User: The target is a HicB family antitoxin from a type II toxin-antitoxin system of Acetobacteraceae.

Target sequence: MTTQVYPAILLKDAGAAADAPIGVVFPDLPGCTSQGDDPRHAAEMAMEALAAHAEATAADGENLPEPSAPGTTPDWLDPRESEVVAHLLVPVELPGRSVRVNITMDEGLLQRVDRAAASHGFTRSGLLAEAVRTWLRRDKDTPRRRRA

Starting nanobody, numbered sequentially: EVQLQASGGGFVQPGGSLRLSCAASGYTFRFLNIGWFRQAPGKEREFVSAISGGGNPTTYYADSVKGRFTISRDNSKNTVYLQMNSLRAEDTATYYCAPLWFFSSGGVKESGGYWGQGTQVTVSS

Here is the predicted structure of the unmutated complex.
């Protein structure tokens, strides 16, 4: 496990009321967003969103991109649409990094894996990693016994 | 919590076009990741397209629709659009929009929750 730190930006719609929700974006992680009721709550939501994003990325068999330099306002941020409330540096504990492995598998089974992955929004490696995690949890929790 | 409503479906001939809308309420729209999914009768629901929130949208498309469908968002209207061109009979389905937990180079993952009624698209001669 390693700790990384990602910049986050707390945003409010321009001209929004004082009690309007505060959005959270991570410039390095386009799919990692959240919001909170106020800046403190938004910071808490940022930590939860980043942790969940990191865990899900690892479950897909991928690594997060390298964090960018803190304090940079992205070019796409339009002050007519959004007001920056704060810049945060959000730590996250990363799962083990992904390494490349080569495996051999029955062709028919692999086709079933690819179909299931596509229908659930996984990559091949992501589905395989999740299946292995599930098996390992059962084996560790109840060795030599079947779980229902 | 977040409520998404799909609309804009209809009947169209093969080769035609439709634009679907996904309107959001109950959440600050510009920060939502939103995906389109579809389900034909008797089939599994399948992913169609996604767009990220956060002001610099990233888009993703299933291979079956790539090049024919375009996803976009208009934050001023709290709406995501799916422009569907060159429609085929195989595109006939109920289309749903849903919030996404995230998407990355590794995939797209729905957040779960309630998807609403969807909007019917029928492509037939």
């Amino acid at each position: 496990m390693t700790t990384q730190v990602y910049p986050a930006i707390l945003l409010k719609d321009a001209g929004a009321a004082a009690d309007a929700p505060i959005g959270v974006v991570f410039p390095d992680l386009p799919g990692c967003t959240s919001q909170g009721d106020d800046p403190r709550h938004a910071a808490e939501m940022a930590m939860e969103a980043l942790a969940a994003h990191a865990e899900a990325t690892a479950a897909d068999g991928e690594n997060l991109p390298e964090p960018s330099a803190p304090g940079t306002t992205p070019d796409w941020l339009d002050p007519r649409e959004s007001e920056v409330v704060a810049h945060l540096l959000v730590p996250v504990e990363l799962p083990g990094r992904s390494v490349r492995v080569n495996i051999t598998m029955d062709e028919g089974l692999l086709q079933r894996v690819d179909r299931a992955a596509a229908s659930h929004g996984f990559t091949r490696s992501g589905l395989l990693a999740e299946a292995v995690r599930t098996w390992l949890r059962r084996d560790k929790d109840t060795p030599r016994r079947r779980r229902a | 919590e977040v409520q998404l409503q799909a609309s804009g479906g209809g009947f169209v001939q093969p080769g035609g076009s439709l634009r679907l809308s996904c309107a959001a309420s109950g959440y600050t729209f510009r920060f939502l990741n939103i995906g389109w999914f579809r389900q034909a009768p008797g089939k599994e629901r399948e992913f169609v397209s996604a767009i990220s929130g956060g002001g610099n949208p990233t888009t993703y498309y299933a291979d079956s629709v790539k090049g024919r469908f375009t996803i976009s968002r208009d934050n001023s209207k709290n709406t995501v659009y799916l422009q569907m061109n060159s429609l085929r009979a195989e595109d006939t389905a109920t289309y749903y929009c849903a919030p996404l937990w995230f998407f990355s180079s590794g995939g797209v993952k729905e957040s779960g929750g309630y998807w609403g009624q969807g909007t019917q698209v029928t492509v037939s001669s």

Advisor: Every structure and binding outcome here comes from computation, not experiment.

User: Compare the Gly53→Tyr, Asn56→Asp, Lys109→Asp variant with the starting binder: which binds more tightly?

Advisor: The starting binder is predicted to, so it remains the running best. In its CDR2, Gly53 grazes target Thr33 and Asn56 rests against target Trp76, while Lys109 in CDR3 has no stable partner. The variant has no reliable pose. A ring replacing glycine may crowd the interface, but the edits are not separated.

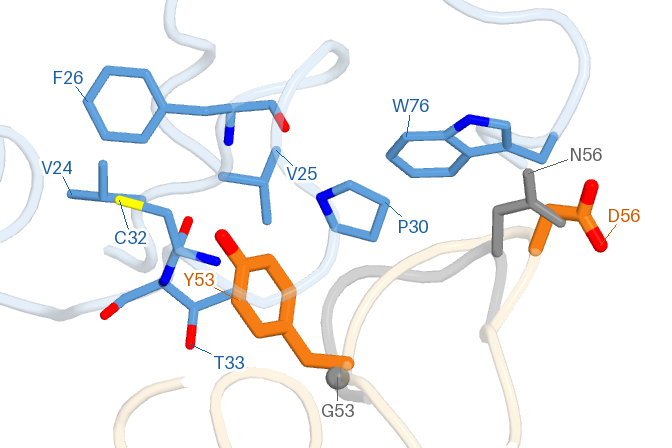
Gly53→Tyr and Asn56→Asp overlaid on the earlier pose near target Thr33 and Trp76, with old side chains gray, new ones orange and target residues blue. The close-ups each come from a single predicted structure, whose polar contacts are dashed; a bond that most other predictions lack is treated as absent in the text.

User: Should Phe31→Tyr, Trp101→Lys, Phe102→Tyr and Gly107→Tyr, made together, be avoided?

Advisor: No, they boost predicted binding and are carried forward. In CDR1, Tyr31 keeps the ring's contacts with target Leu11 and Gly23, trades Val25 and Thr33 for Trp76, and hydrogen-bonds to target Ser82. In CDR3, Lys101 forms a salt bridge with target Glu48, replacing tryptophan's packing against Ala52. Binder Tyr102 moves from target His53 and Ala56 to Ala52, and Tyr107 only brushes the target. The added polar groups may help, but the pose shifts and no single edit earns the credit.

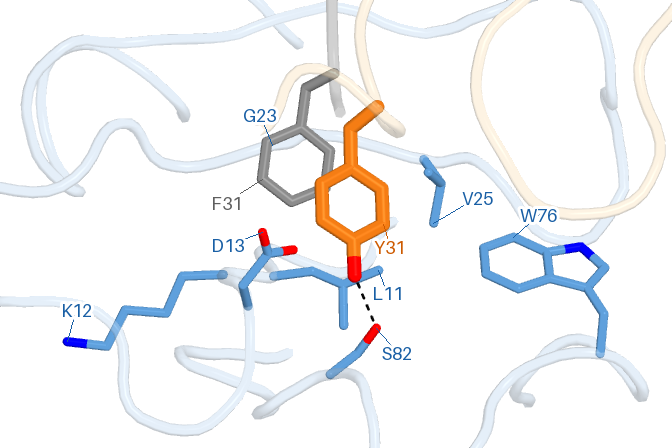
Phe31→Tyr among target Leu11, Gly23, Trp76 and Ser82.

User: Assess whether Leu32→Trp is likely to gain or lose affinity.

Advisor: Likely neither; predicted affinity holds, and Leu32 stays. This CDR1 leucine lies against target Gln35. Tryptophan also reaches target Pro21, with no evident benefit from the extra surface.

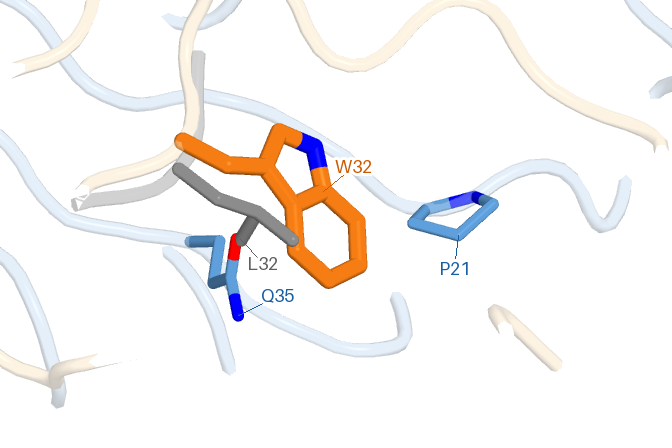
Leu32→Trp beside target Pro21 and Gln35.

User: After Tyr31→Phe and Gly55→Arg, does the binder attach better?

Advisor: No, it is predicted to attach less well, with no dependable pose. Phenylalanine lacks the hydroxyl available to bond with target Ser82, while arginine adds bulk and charge where CDR2 skims target Trp76. Either could be responsible.

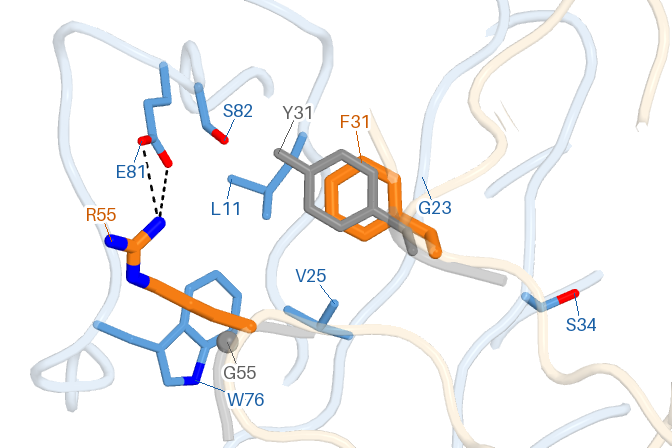
Tyr31→Phe and Gly55→Arg near target Leu11, Trp76 and Ser82.

User: True or false: Arg30→Lys with Tyr107→Arg weakens the binder.

Advisor: False; modelled binding barely shifts, and neither edit is kept. Arg30 in CDR1 pairs with target Asp13 and Glu81, whereas lysine reaches only Glu81. Binder Arg107 gains a salt bridge to target Glu55 and packing against Ala56 and Phe122. Gains and losses may cancel.

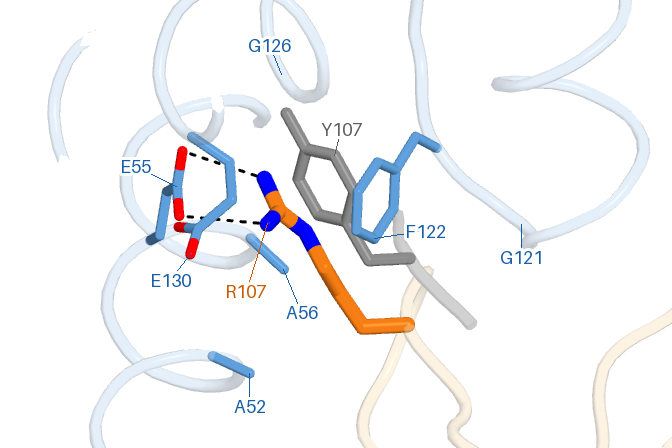
Tyr107→Arg near target Glu55, Ala56 and Phe122.

User: Which binds more tightly, the running best or its Asn33→Lys, Ser52→Leu, Ser104→Val, Tyr107→Trp variant?

Advisor: The running best, by prediction. Asn33 in CDR1 hydrogen-bonds to target Thr33, including its backbone, while the other three positions touch the target only lightly. A long, charged lysine may disrupt that bonding, but the variant cannot be placed confidently enough to tell.

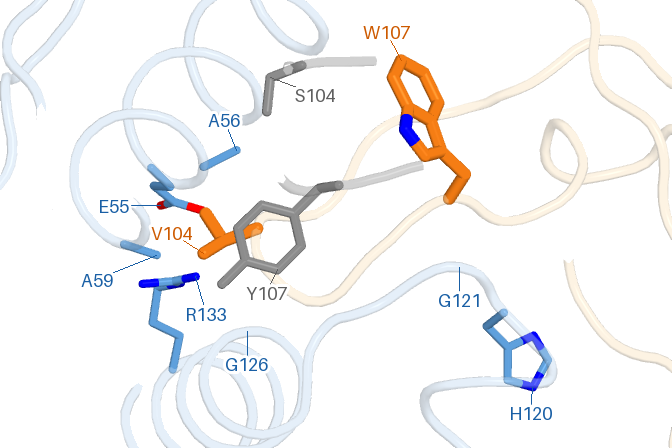
Ser104→Val and Tyr107→Trp overlaid on the earlier pose near target Glu55, Ala56 and Gly121.

User: Should the combination Ser52→Leu, Thr58→Phe and Lys109→Leu be avoided?

Advisor: No, computed binding improves, making this the running best. In CDR2, glancing contacts become packing: Leu52 against target Pro30 and Gly31, and Phe58 against that same proline. In CDR3, Leu109 settles on target His120. Nonpolar side chains plausibly suit the target's proline and glycine, which have no polar side chains to offer. The pose also shifts, returning binder Asn56 to target Trp76. Leu52 appears in the previous round's losing set too, so a group's result need not apply to each member.

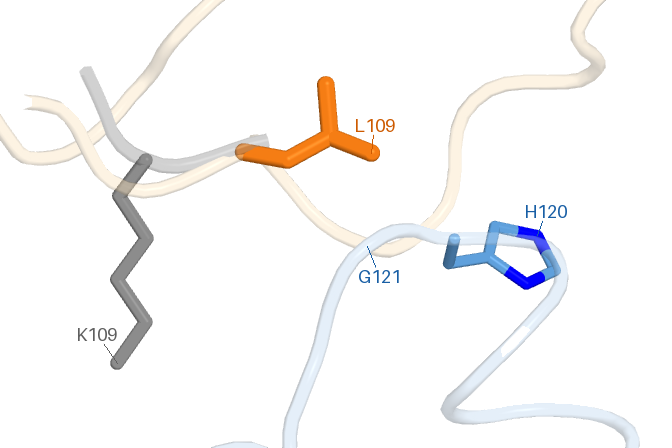
Lys109→Leu by target His120 and Gly121, with the old binder overlaid on the new pose.

User: Is Tyr31→Asn likely to gain or lose affinity?

Advisor: It is expected to lose a great deal. Binder Tyr31 covers target Leu11, Gly23 and Val25, bonds to target Ser82, and makes a backbone hydrogen bond to target Thr33. With asparagine, no convincing pose emerges. This lone edit suggests that the nonpolar patch on the target's strands needs a broad ring, which a small amide cannot replace.

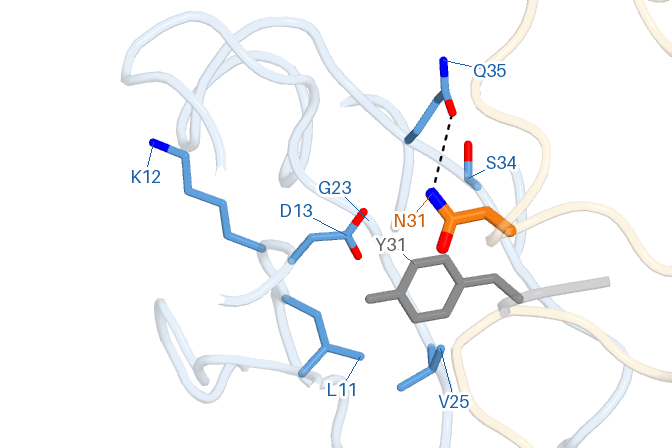
Tyr31→Asn against target Leu11, Gly23 and Val25.

User: Does the binder attach better after Tyr31→Phe, Asn33→Ser, Phe58→Tyr and Tyr102→Phe?

Advisor: No, predicted attachment is far weaker. Binder Phe31 keeps the nonpolar packing but loses the bonds to target Thr33 and Ser82. The shorter Ser33 gives up asparagine's bond to the backbone of target Gly31. Binder Tyr58 leaves target Pro30, and binder Phe102 leaves target Ala52. Each edit looks conservative, yet together they shift the pose and cost contacts in all three loops.

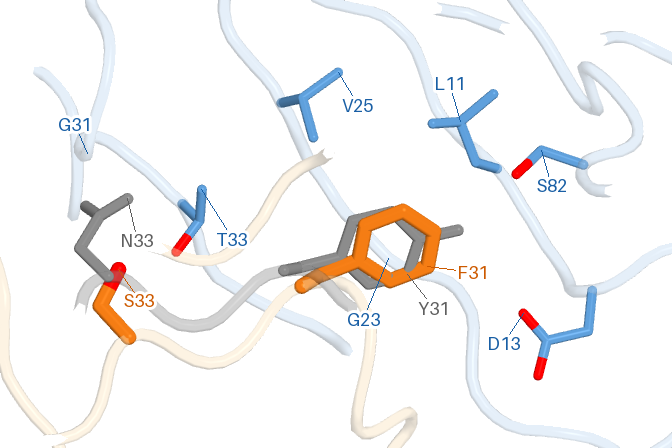
Tyr31→Phe and Asn33→Ser near target Val25, Gly31, Thr33 and Ser82.

User: True or false: Leu52→Lys, Asn56→Ser and Tyr107→Ala together weaken the binder.

Advisor: True, it is modelled as much weaker, with no trustworthy pose. In the running best, Leu52 covers target Pro30 and Gly31, Asn56 meets target Trp76, and Tyr107 has no lasting contact. Putting a charge in the leucine's place is a plausible cause, though not an isolated one.

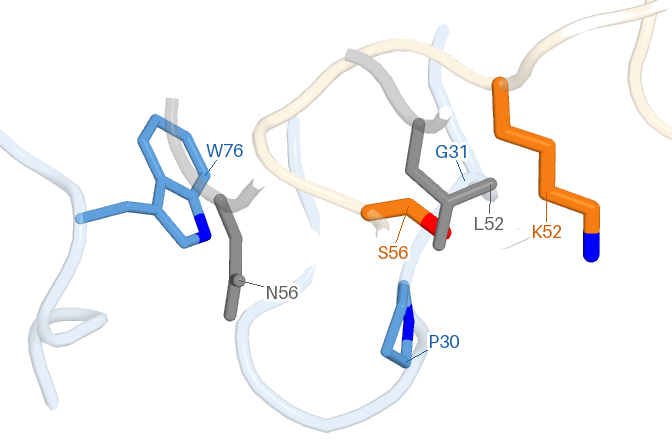
Leu52→Lys and Asn56→Ser near target Pro30, Gly31 and Trp76.

User: Compare the Arg30→Gln, Gly54→Leu, Leu109→Phe variant with the running best: which binds more tightly?

Advisor: The running best, by a wide predicted margin. Its Arg30 forms salt bridges with target Asp13 and Glu81, which neutral glutamine cannot do. Its Gly54 sits close to target Val25 and Trp76, where leucine may not fit comfortably, and its Leu109 leans on target His120. The variant's placement is uncertain, so lost charge and added bulk both remain possible causes.

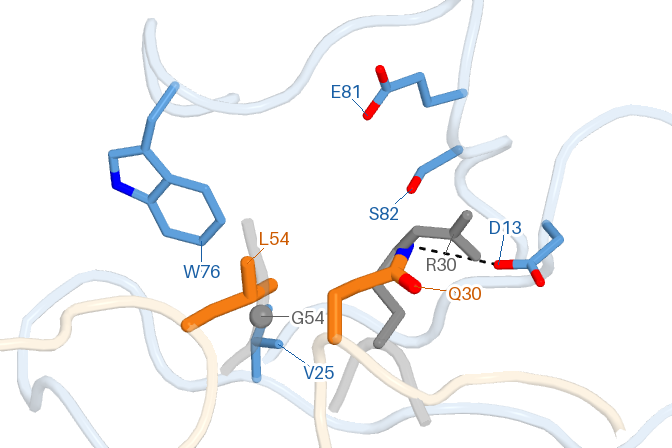
Arg30→Gln and Gly54→Leu near target Asp13, Val25, Trp76 and Glu81.

User: Should Asn56→Gly be avoided?

Advisor: No, it strengthens predicted binding and is carried forward. Glycine gives up most of asparagine's contact with target Trp76, but the pose shifts and binder Phe58 now lies against that tryptophan. Removing a side chain may let the two aromatic residues meet, outweighing packing lost at binder Tyr27 and Tyr102.

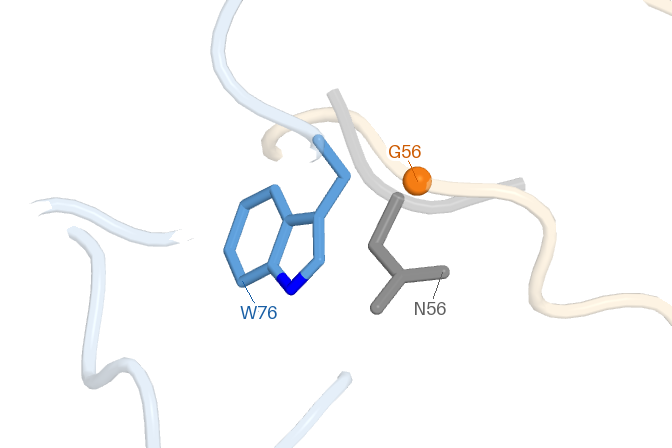
Asn56→Gly beside target Trp76.

User: Assess whether Tyr31→Phe, Gly56→Asp, Tyr107→Gly and Leu109→Pro together are likely to gain or lose affinity.

Advisor: A large loss is predicted. Binder Phe31 sits much as tyrosine does, over target Gly23 and Val25 with the backbone bond to Thr33, and the other three positions make little contact before or after. However, the pose moves and binder Phe58 parts from target Trp76, which fits the idea that a side chain at binder position 56 keeps them apart. Glycine and proline may also reshape CDR3. A lost bond to target Ser82 is no explanation here, since the running best already lacks it.

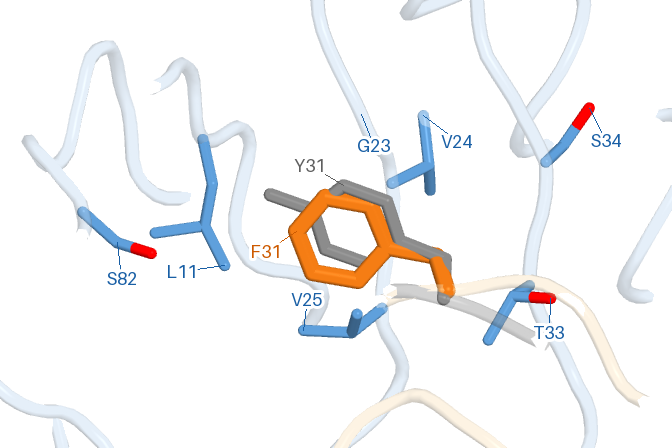
Tyr31→Phe among target Leu11, Gly23, Val25 and Thr33.

User: After Gly53→Arg and Tyr102→Gly, does the binder attach better than before?

Advisor: No, it is computed to attach much less well and finds no settled pose. Binder Gly53 only grazes target Thr33, as binder Tyr102 does target His53, so lost contacts hardly explain the drop. Arginine may be too large for its place in CDR2, or glycine may leave CDR3 too flexible.

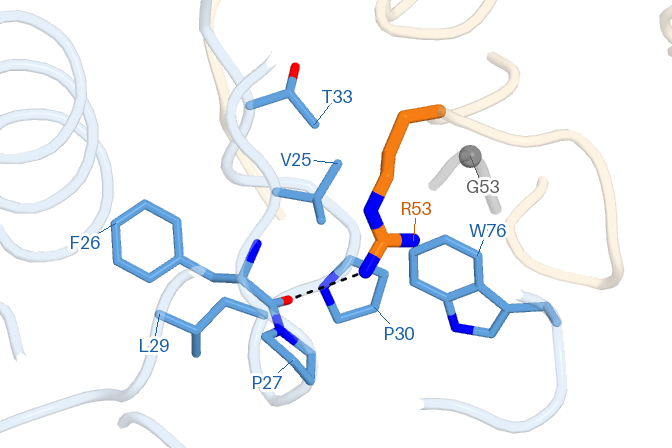
Gly53→Arg near target Val25, Pro30, Thr33 and Trp76.

User: True or false: Glu110→Val with Gly112→Ser makes this a weaker binder.

Advisor: False, it is predicted to be stronger and becomes the running best. Neither CDR3 position holds a contact with the target before or after. Instead the pose shifts, and binder Tyr102 and Ser104 both gain hydrogen bonds to Asp60 on a target helix, with the tyrosine also packing against it. The effect appears indirect: the edits may alter the loop's shape, or removing a negative charge may ease its approach to an acidic surface.

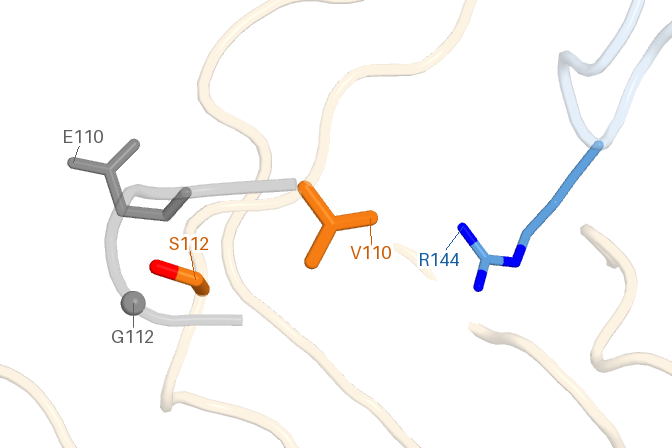
Glu110→Val and Gly112→Ser with target Arg144, the old binder overlaid on the new pose.

User: Which binds more tightly, the Gly54→Arg, Tyr107→Gly variant or the running best?

Advisor: The running best is expected to bind far more tightly. Binder Arg54 makes contacts that glycine cannot, packing against target Val25 and Trp76, pairing with Glu81 and bonding to Ser82. But the pose shifts, and binder positions 102 and 107 both lose their packing against target Asp60. Removing the ring or forcing bulk into CDR2 may cost more than the new contacts return.

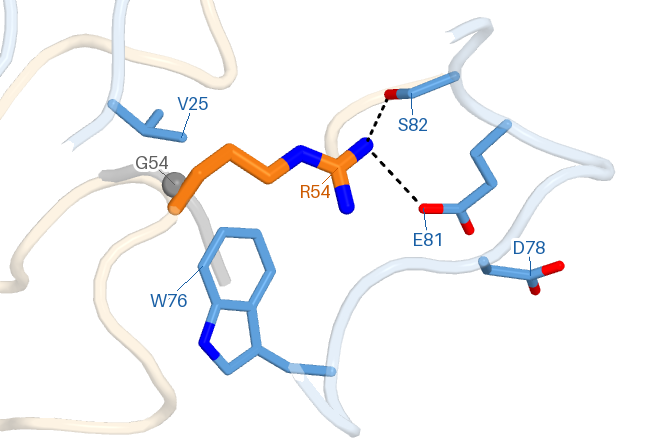
Gly54→Arg near target Val25, Trp76, Glu81 and Ser82, with the old binder overlaid on the new pose.

User: Should Tyr27→Lys with Gly106→Trp be avoided?

Advisor: Yes, modelled binding drops. In CDR1, Tyr27 rests on target Pro21 and Gln35, and lysine holds neither. In CDR3, Trp106 reaches target Asp60, which glycine does not. That gain may fail to repay the lost aromatic packing, though the pose also changes and the edits are not separated.

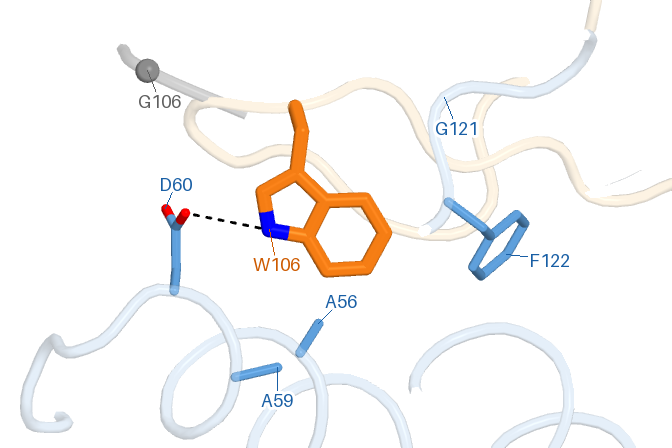
Gly106→Trp near target Ala56, Ala59 and Asp60, with the old binder overlaid on the new pose.

User: Which design is best overall?

Advisor: The one that adds Glu110→Val and Gly112→Ser to the earlier Phe31→Tyr, Ser52→Leu, Asn56→Gly, Thr58→Phe, Trp101→Lys, Phe102→Tyr, Gly107→Tyr and Lys109→Leu. It is predicted to bind far better than the starting nanobody, with a confidently modelled interface.

Final sequence: EVQLQASGGGFVQPGGSLRLSCAASGYTFRYLNIGWFRQAPGKEREFVSAILGGGGPFTYYADSVKGRFTISRDNSKNTVYLQMNSLRAEDTATYYCAPLKYFSSGYVLVSSGYWGQGTQVTVSS

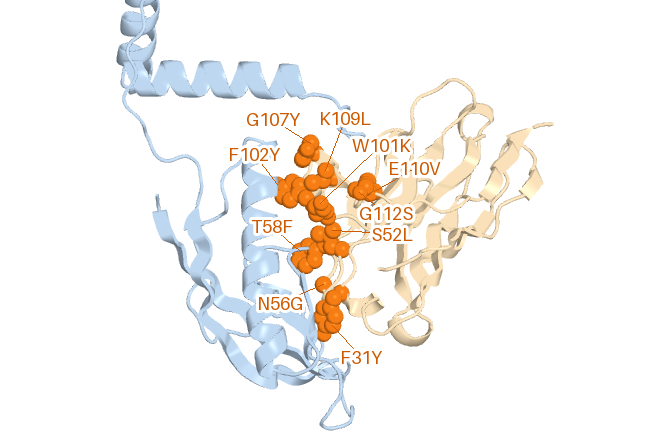
The whole final complex, with the target pale blue, the binder pale orange and side chains that differ from the start as orange spheres.

User: What does this target want from a binder?

Advisor: In CDR1, the predictions favor an aromatic ring at position 31 over target Gly23 and Val25. Asparagine there is very costly, while tyrosine's edge over phenylalanine rests only on grouped edits. Around it, they favor Arg30 between target Asp13 and Glu81, Asn33 bonding to the backbone of target Gly31, and Tyr27 against target Pro21 and Gln35.

In CDR2, they favor nonpolar Leu52 and Phe58 on target Pro30, with Gly56 apparently leaving room for Phe58 to reach target Trp76. In CDR3, they favor hydroxyl groups at Tyr102 and Ser104 for target Asp60, with the ring of binder Tyr107 alongside and indirect help from the edits at 110 and 112.

They disfavor sets of edits that put large side chains on binder glycines 53 to 55, place lysine at 27, 33 or 52, or remove the positive charge at 30, although none of those changes is tested alone.